Designing a minibinder against a bacterial single-stranded DNA-binding protein

This site asks a small helical binder to fit two kinds of surface at once: a sheet where hydrophobic and charged side chains lie close together, and a long tail that mixes glycines, acidic residues and aromatic rings. The target is a single-stranded DNA-binding protein from the Terrabacteria group. All structures and binding outcomes here come from computation, and none has been measured.

Target sequence: MALCKVMIIGNLGADPEMRYTPSGRPVTELRVAVNQSTKNQQTGEWVEATDWFRVSIWGDRAERAAENLRKGIRVFVEGRFKTREYESRDGQKRTSLEITADSLVNLEKRTREEGEGEFAAAAAPARQPAGNGGNAPRGGFDDTELDDLPF

Starting binder, 83 residues: DDDMSDEEFKRRAKRFFRRLARRGGRRGYRNAMPLLEFLDSDDPGALPAFYALAAVFLGKPGDMSPEEFRRRFRRFIRRLPHR

Co-folded model of the target and the binder:
Amino acid sequence: MALCKVMIIGNLGADPEMRYTPSGRPVTELRVAVNQSTKNQQTGEWVEATDWFRVSIWGDRAERAAENLRKGIRVFVEGRFKTREYESRDGQKRTSLEITADSLVNLEKRTREEGEGEFAAAAAPARQPAGNGGNAPRGGFDDTELDDLPF
Amino acid sequence: DDDMSDEEFKRRAKRFFRRLARRGGRRGYRNAMPLLEFLDSDDPGALPAFYALAAVFLGKPGDMSPEEFRRRFRRFIRRLPHR
């Protein structure tokens, strides 16, 4: 028996599409864009690429996803992954990257208007820490703080 | 026995992961940045998902339950200095 699980963070490229199976079970499909930078080994240049995932959400969460998500919203998805070959309308072979969602999280920050006043102001963003730069980890640097981890 | 609120946990965890990302250099701990997005989300599923992703990132032992990881990690975060 094989296991293939994946976690992605990306943005919806379209509004969710919901349907019901003949047995009445709801399913919602999301199209999630994941942007990644990869290094071209021949040129040394960084190239940005987008991977598109088709995410299926079943059951009660399908209805909530269709109601609460829209194009552009940032999401985390965790689930079972597979590829599927298909033939596009123009006859070309293509590969679909498909996830059956086990978890779905909306990562869009809530607006202050939904926060009902001033209580959300206590979560005002902290200043960025200084330290952008090329400080390489010293030997044992990661181990110093991670040695105290409880596992 | 965990009496730290989720909001206090989020504040301290953000400090920890920002420090970890800084100390990790260019690519060592840059993967910690997505964890910070979970700590800023109001989605009620964000914090549980944060624990699941943090467990993978930090190398939780395979025989430790998710609930035990959560308890131990919250205790670890609570013990961190307030600086």
């Amino acid at each position: 028996m094989a296991l293939c699980k994946v976690m992605i963070i990306g943005n919806l490229g379209a509004d969710p599409e919901m349907r019901y199976t003949p047995s009445g079970r709801p399913v919602t499909e999301l199209r999630v864009a994941v942007n990644q930078s990869t290094k071209n080994q021949q040129t040394g240049e960084w190239v940005e690429a987008t991977d598109w995932f088709r995410v299926s959400i079943w059951g009660d969460r399908a209805e909530r996803a269709a109601e609460n998500l829209r194009k552009g919203i940032r999401v985390f998805v965790e689930g079972r992954f597979k590829t599927r070959e298909y033939e596009s309308r123009d006859g070309q072979k293509r590969t679909s990257l498909e996830i059956t969602a086990d978890s779905l999280v909306n990562l869009e920050k809530r607006t202050r208007e939904e926060g009902e006043g001033e209580f959300a102001a206590a979560a005002a963003p902290a200043r960025q820490p200084a330290g952008n730069g090329g400080n390489a980890p010293r030997g044992g640097f990661d181990d110093t703080e991670l040695d105290d981890l409880p596992f | 026995d965990d009496d730290m609120s989720d909001e206090e946990f989020k504040r301290r965890a953000k400090r920890f992961f920002r420090r970890l990302a800084r100390r990790g250099g260019r690519r060592g701990y840059r993967n910690a940045m997505p964890l910070l997005e979970f700590l800023d989300s109001d989605d009620p599923g964000a914090l549980p998902a944060f624990y699941a992703l943090a467990a993978v990132f930090l190398g939780k032992p395979g025989d430790m339950s998710p609930e035990e990881f959560r308890r131990r990690f919250r205790r670890f975060i609570r013990r961190l200095p307030h600086r």

Each step makes one mutation in the binder and is compared with the parent sequence, meaning the best design so far.

1. The mutation p.Phe38Leu replaces a helix 2 ring that rests on target Ile9, Phe76 and Leu107. Predicted affinity increases, and Leu38 is carried forward. In a shifted pose, leucine contacts target Phe76 and Val105, while some packing elsewhere is lost. The smaller hydrophobe may settle more comfortably against the sheet.

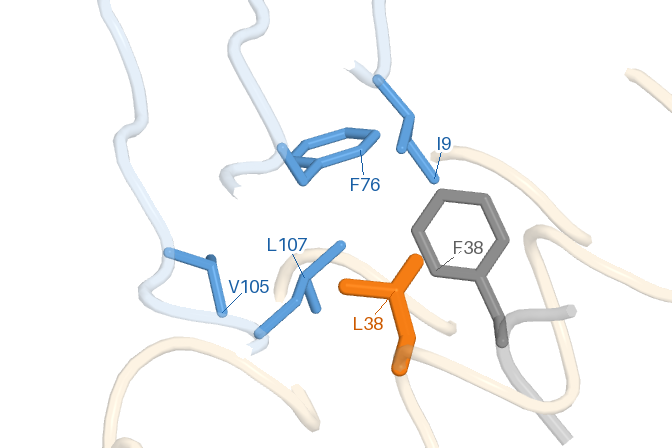
The p.Phe38Leu site, with the old side chain gray, the new one orange, and target Ile9, Phe76, Val105 and Leu107 blue. Each close-up shows one of several predicted models, with close polar atoms joined by dashes; the description keeps to bonds found in a majority of the models.

2. In a loop, p.Gly25Val replaces a glycine that has no consistent target contact. Predicted binding is about the same, so the parent sequence stays. Valine finds no partner either, although the pose moves and binder Glu37 regains packing against target Arg74.

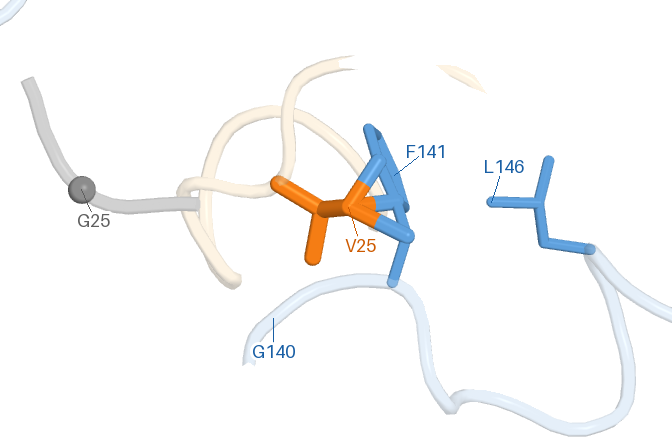
The p.Gly25Val site with target Gly140, Phe141 and Leu146, the old binder overlaid on the new pose.

3. Binder Pro34, in helix 2, touches target Ile9, and p.Pro34Phe makes it aromatic. This is predicted to stabilize the complex and is kept. Phenylalanine still meets Ile9, while binder Arg26 gains a hydrogen bond to target Ser37 and a salt bridge to target Glu48. Removing proline may let the helix position its other side chains better.

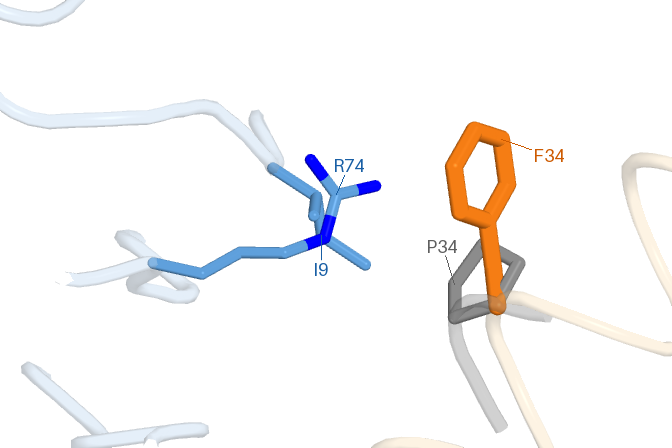
The p.Pro34Phe mutation beside target Ile9 and Arg74.

4. With p.Lys14Arg, one positive residue replaces another at a helix 1 position lacking lasting target contacts. Expected affinity holds level, and lysine stays. Arginine also fails to engage the target, which probably explains the indifference.

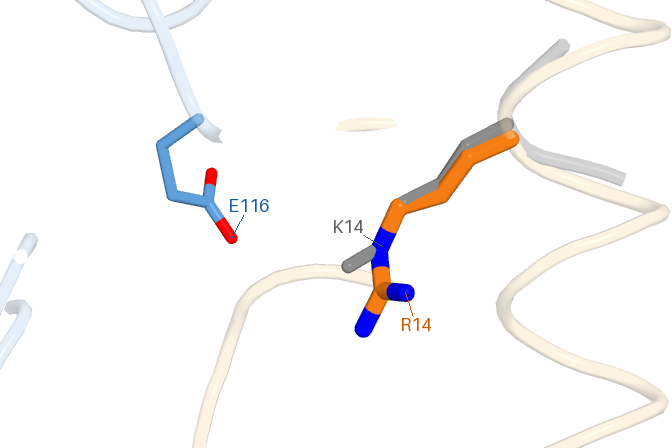
The p.Lys14Arg mutation with target Glu116.

5. Also in helix 1, p.Arg18Tyr replaces an arginine with no regular target partner in this parent sequence. The variant is less likely to bind, by the model, and is dropped. Tyrosine meets target Gly115 and Phe119 and hydrogen-bonds to the Gly115 backbone, but binder Tyr29 loses target Pro125 and binder Val56 loses target Met7. Those losses may outweigh the local gain.

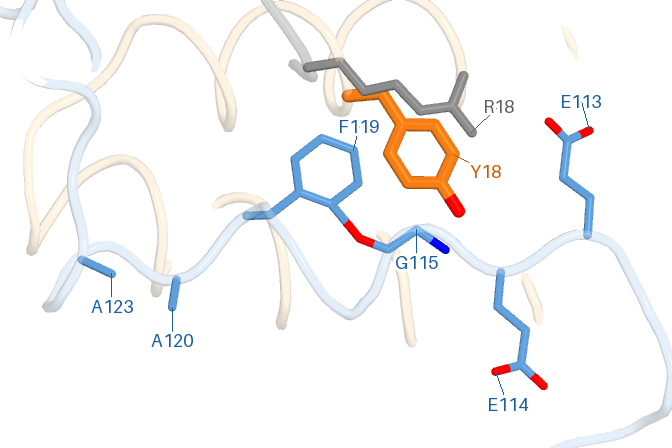
The p.Arg18Tyr site, including target Gly115 and Phe119.

6. The mutation p.Asp43Glu lengthens a loop residue that touches target Val105 and hydrogen-bonds to the backbone of target Asn106. Predicted affinity decreases sharply, so aspartate stays. Glutamate keeps Val105 and forms a salt bridge with target Arg110, but both it and binder Ser41 lose their bonds to Asn106. One extra methylene seems enough to upset the loop's fit.

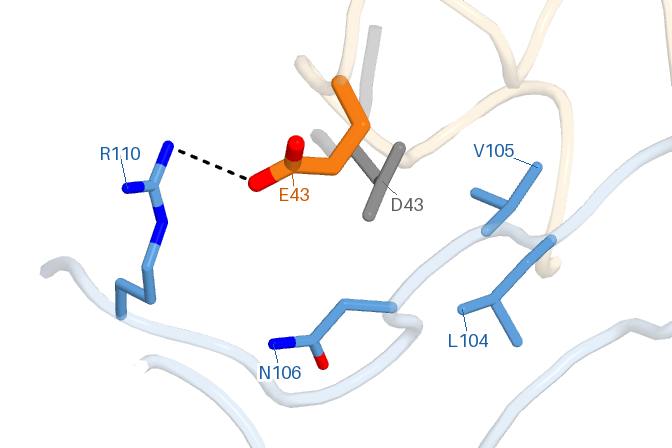
The p.Asp43Glu mutation with target Val105, Asn106 and Arg110.

7. Binder Glu37, in helix 2, lies against target Arg74 and forms a salt bridge with it; p.Glu37Met removes the charge. This is predicted to weaken binding greatly and is not kept. The model finds no reliable arrangement of the complex, so new contacts cannot be read. Methionine may offer too little in exchange for the ion pair.

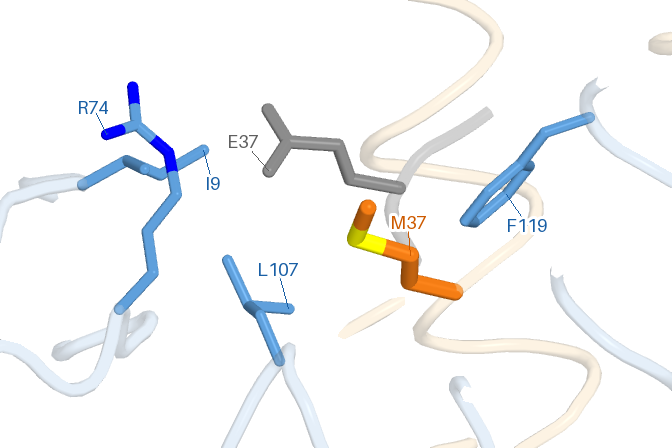
The p.Glu37Met site with target Ile9, Arg74, Leu107 and Phe119.

8. Back in the loop, p.Asp43Pro replaces the aspartate that contacts target Val105 and the Asn106 backbone. It is expected to reduce affinity severely, and the parent sequence stands. The binder's placement is uncertain. Proline restricts the backbone and lacks both an amide hydrogen and a polar side chain, so it plausibly disrupts the loop's hydrogen bonding too.

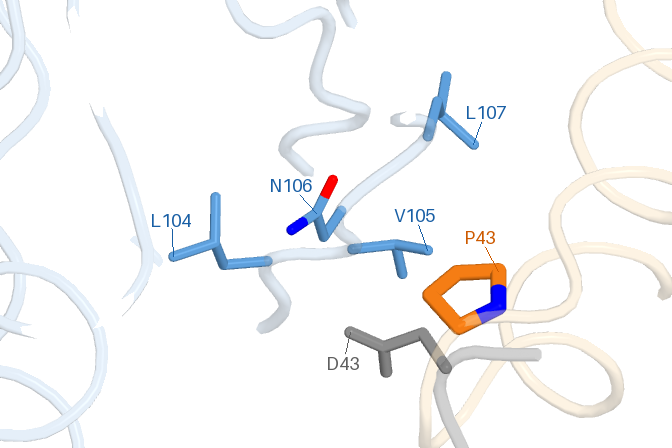
The p.Asp43Pro variant overlaid on the earlier pose, with target Leu104 through Leu107.

9. In helix 3, p.Leu53Gly removes a side chain that leans on target Met7. The mutation is predicted to destabilize the complex substantially and is discarded. Glycine hardly reaches Met7, and binder Leu38 loses target Leu107, although binder Phe34 and Glu37 gain contacts. Lost hydrophobic packing and a floppier helix are both likely costs.

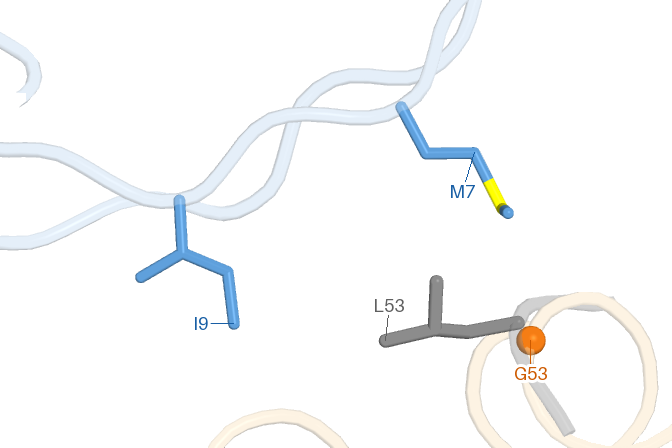
The p.Leu53Gly mutation beside target Met7 and Ile9.

10. Next door, p.Ala52Val enlarges an alanine that only grazes target Met7 and Glu78. By the model, this variant is far less likely to bind, and it is set aside. Valine makes the same faint contacts, so these do not explain the drop. Its branching close to the backbone may suit the helix poorly.

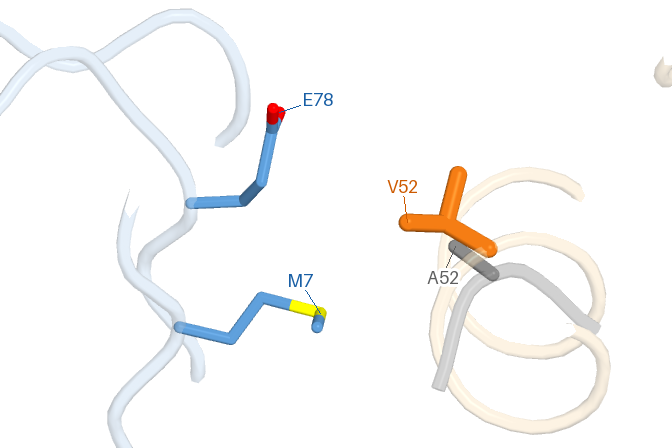
The p.Ala52Val mutation with target Met7 and Glu78.

11. Binder Ala32, in helix 2, brushes target Phe141, and p.Ala32Ile adds bulk there. Predicted affinity is essentially unchanged, so alanine remains. Isoleucine holds no consistent contact and the pose shifts. New packing on target Pro150 and Phe151 may offset losses at target Ser37, Trp46 and Phe141.

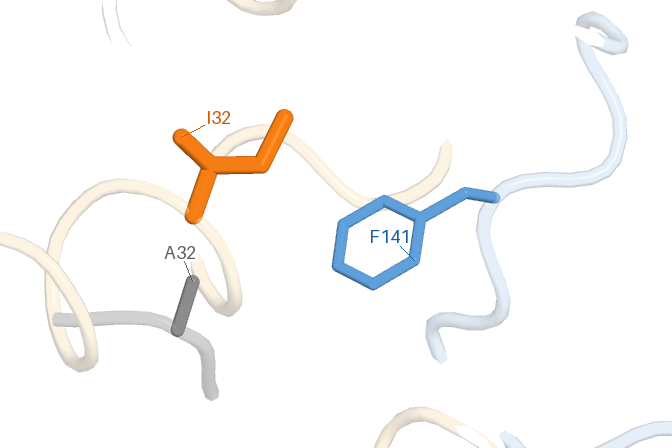
The p.Ala32Ile mutation with target Phe141.

12. The mutation p.Ala52Arg puts a long, positive side chain where alanine skims target Met7 and Glu78. It is expected to enhance affinity and joins the parent sequence. Arginine packs against Glu78, forms a salt bridge with it and hydrogen-bonds to target Ser103, though binder Arg26 loses its bridge to target Glu48. Unlike valine, arginine apparently has the reach and charge to use these polar partners.

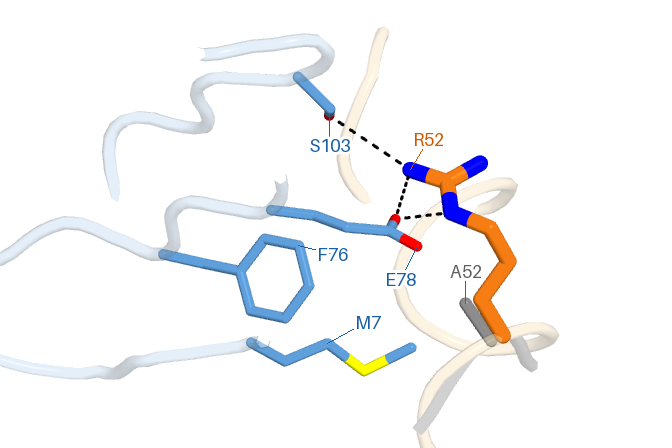
The p.Ala52Arg site with target Met7, Phe76, Glu78 and Ser103.

13. In helix 3, p.Leu58Met alters a leucine nestled against target Phe141, Leu149 and Phe151. Modelled binding is comparable, and leucine is retained. Methionine keeps the latter two contacts and its backbone hydrogen-bonds to target Arg138, while hydrogen bonds elsewhere disappear. Either hydrophobe seems to serve.

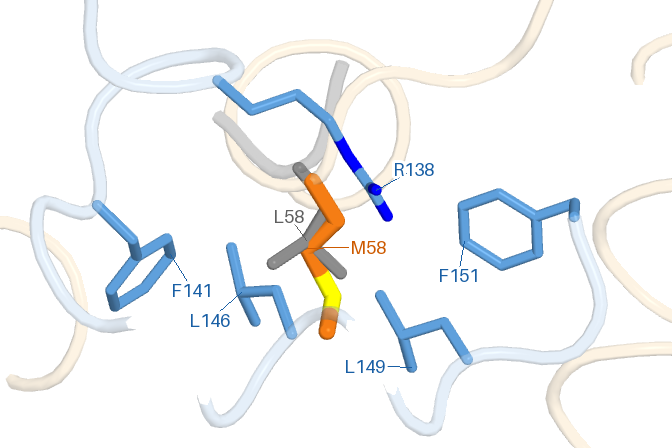
The p.Leu58Met site, including target Arg138, Phe141, Leu149 and Phe151.

14. The loop mutation p.Gly24Asn replaces a glycine in marginal contact with target Glu145. Predicted affinity scarcely moves, leaving the parent sequence as it is. Asparagine meets target Phe141 and hydrogen-bonds to the backbone of target Asp142. An exposed hydrogen bond may gain little over bonding to water.

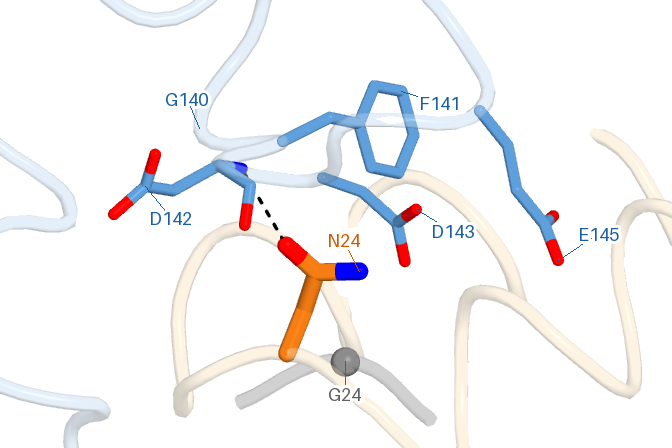
The p.Gly24Asn mutation with target Phe141, Asp142 and Glu145.

15. Another loop glycine lightly touches target Arg138 and Phe151, and p.Gly59Gln gives it a polar side chain. The model rates binding about equally likely, so glycine stays. Glutamine lies against Arg138, a contact that appears to add little.

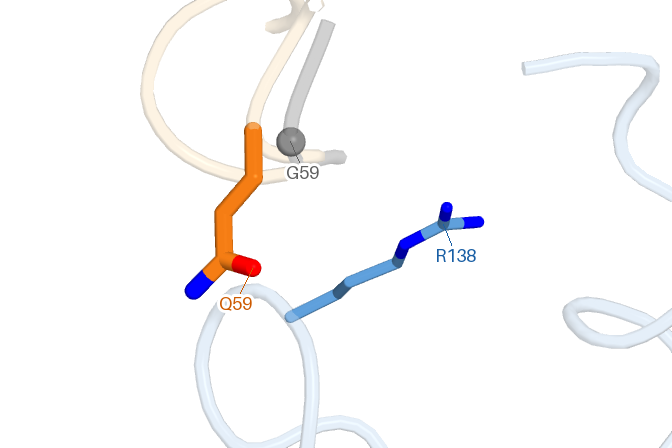
The p.Gly59Gln mutation beside target Arg138.

16. With p.Phe17Tyr, a hydroxyl is added to a helix 1 ring that contacts target Phe141. Expected affinity is similar, and the mutation is not adopted. The pose shifts, tyrosine has no stable target partner, and binder Tyr29 lets go of target Ala123. The contacts do not explain why these losses are tolerated.

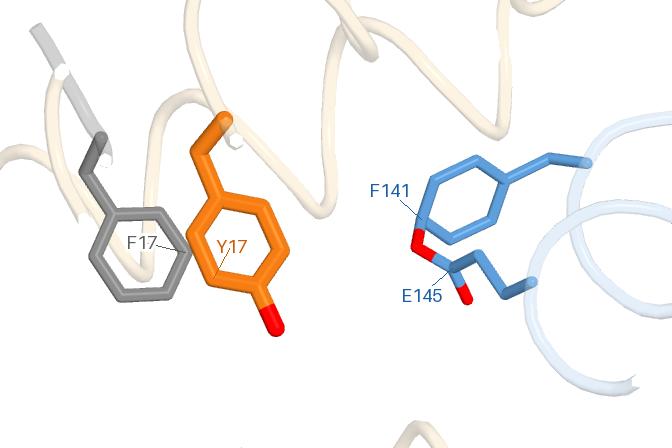
The p.Phe17Tyr mutation with target Phe141 and Glu145.

17. The mutation p.Glu37Arg reverses the charge of the glutamate paired with target Arg74. Predicted affinity decreases steeply, and the variant is dropped. The new arginine sits near Arg74, the pose moves, and binder Asp43 loses its bond to the target Asn106 backbone. Repulsion between the two positive groups is the likely cause.

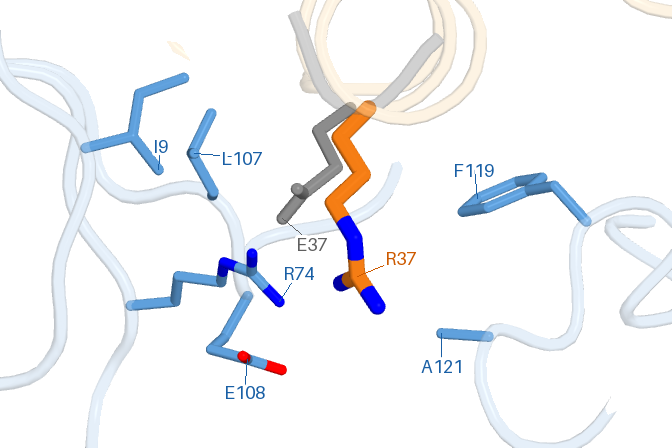
The p.Glu37Arg site, including target Ile9, Arg74 and Leu107.

18. At the same position, p.Glu37Trp exchanges the acidic partner of target Arg74 for a large aromatic ring. Predicted binding is about unchanged, so glutamate remains. Tryptophan covers target Ile9, Arg74 and Leu107, and binder Arg23 gains a salt bridge to target Asp143. Broad packing, perhaps including a cation–π interaction, may repay the lost ion pair where methionine does not.

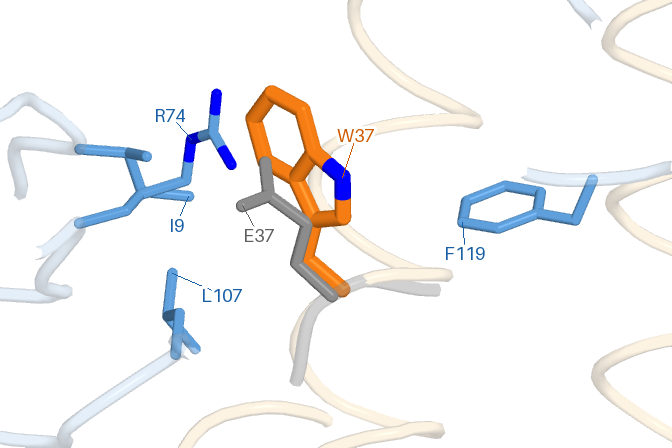
The p.Glu37Trp site with target Ile9, Arg74, Leu107 and Phe119.

The best design overall comes from step 12 and carries p.Phe38Leu, p.Pro34Phe and p.Ala52Arg. By the model, it is far more likely to bind than the starting binder, and its interface is predicted with confidence.

Final sequence: DDDMSDEEFKRRAKRFFRRLARRGGRRGYRNAMFLLELLDSDDPGALPAFYRLAAVFLGKPGDMSPEEFRRRFRRFIRRLPHR

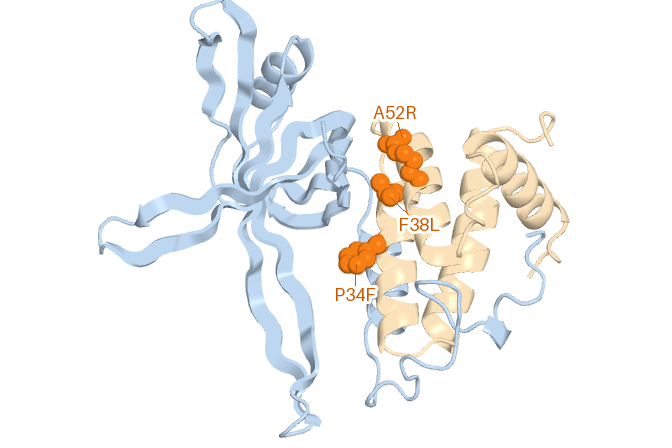
The whole final complex, with the target pale blue, the binder pale orange and the mutated side chains as orange spheres.

On the target's sheet, the predictions favor a hydrophobic center with polar partners around it. Binder Phe34, Leu38 and Leu53 together cover target Met7, Ile9, Phe76 and Leu107. Fit seems to matter more than bulk, since phenylalanine beats proline at 34 but loses to leucine at 38. Binder position 52 favors a long, positive side chain reaching target Glu78 and Ser103, and position 43 favors aspartate against the target Asn106 backbone. Facing target Arg74, binder position 37 accepts either glutamate's charge or tryptophan's broad ring.

The target's tail is modelled against a second hydrophobic surface. Binder Phe17, Leu20, Leu35, Phe57 and Leu58 gather around target Phe141, while binder Leu58, Pro61, Met64, Phe69 and Phe76 hold target Leu149 through Phe151. Conservative swaps at binder positions 17 and 58 are tolerated, and side chains added at loop positions 24, 25 and 59 bring no predicted gain.

In the binder, the predictions argue against methionine or arginine at 37, glutamate or proline at 43, valine at 52, glycine at 53 and tyrosine at 18. They favor adding contacts in ways that preserve the packing on the sheet and the hydrogen bonds to its backbone.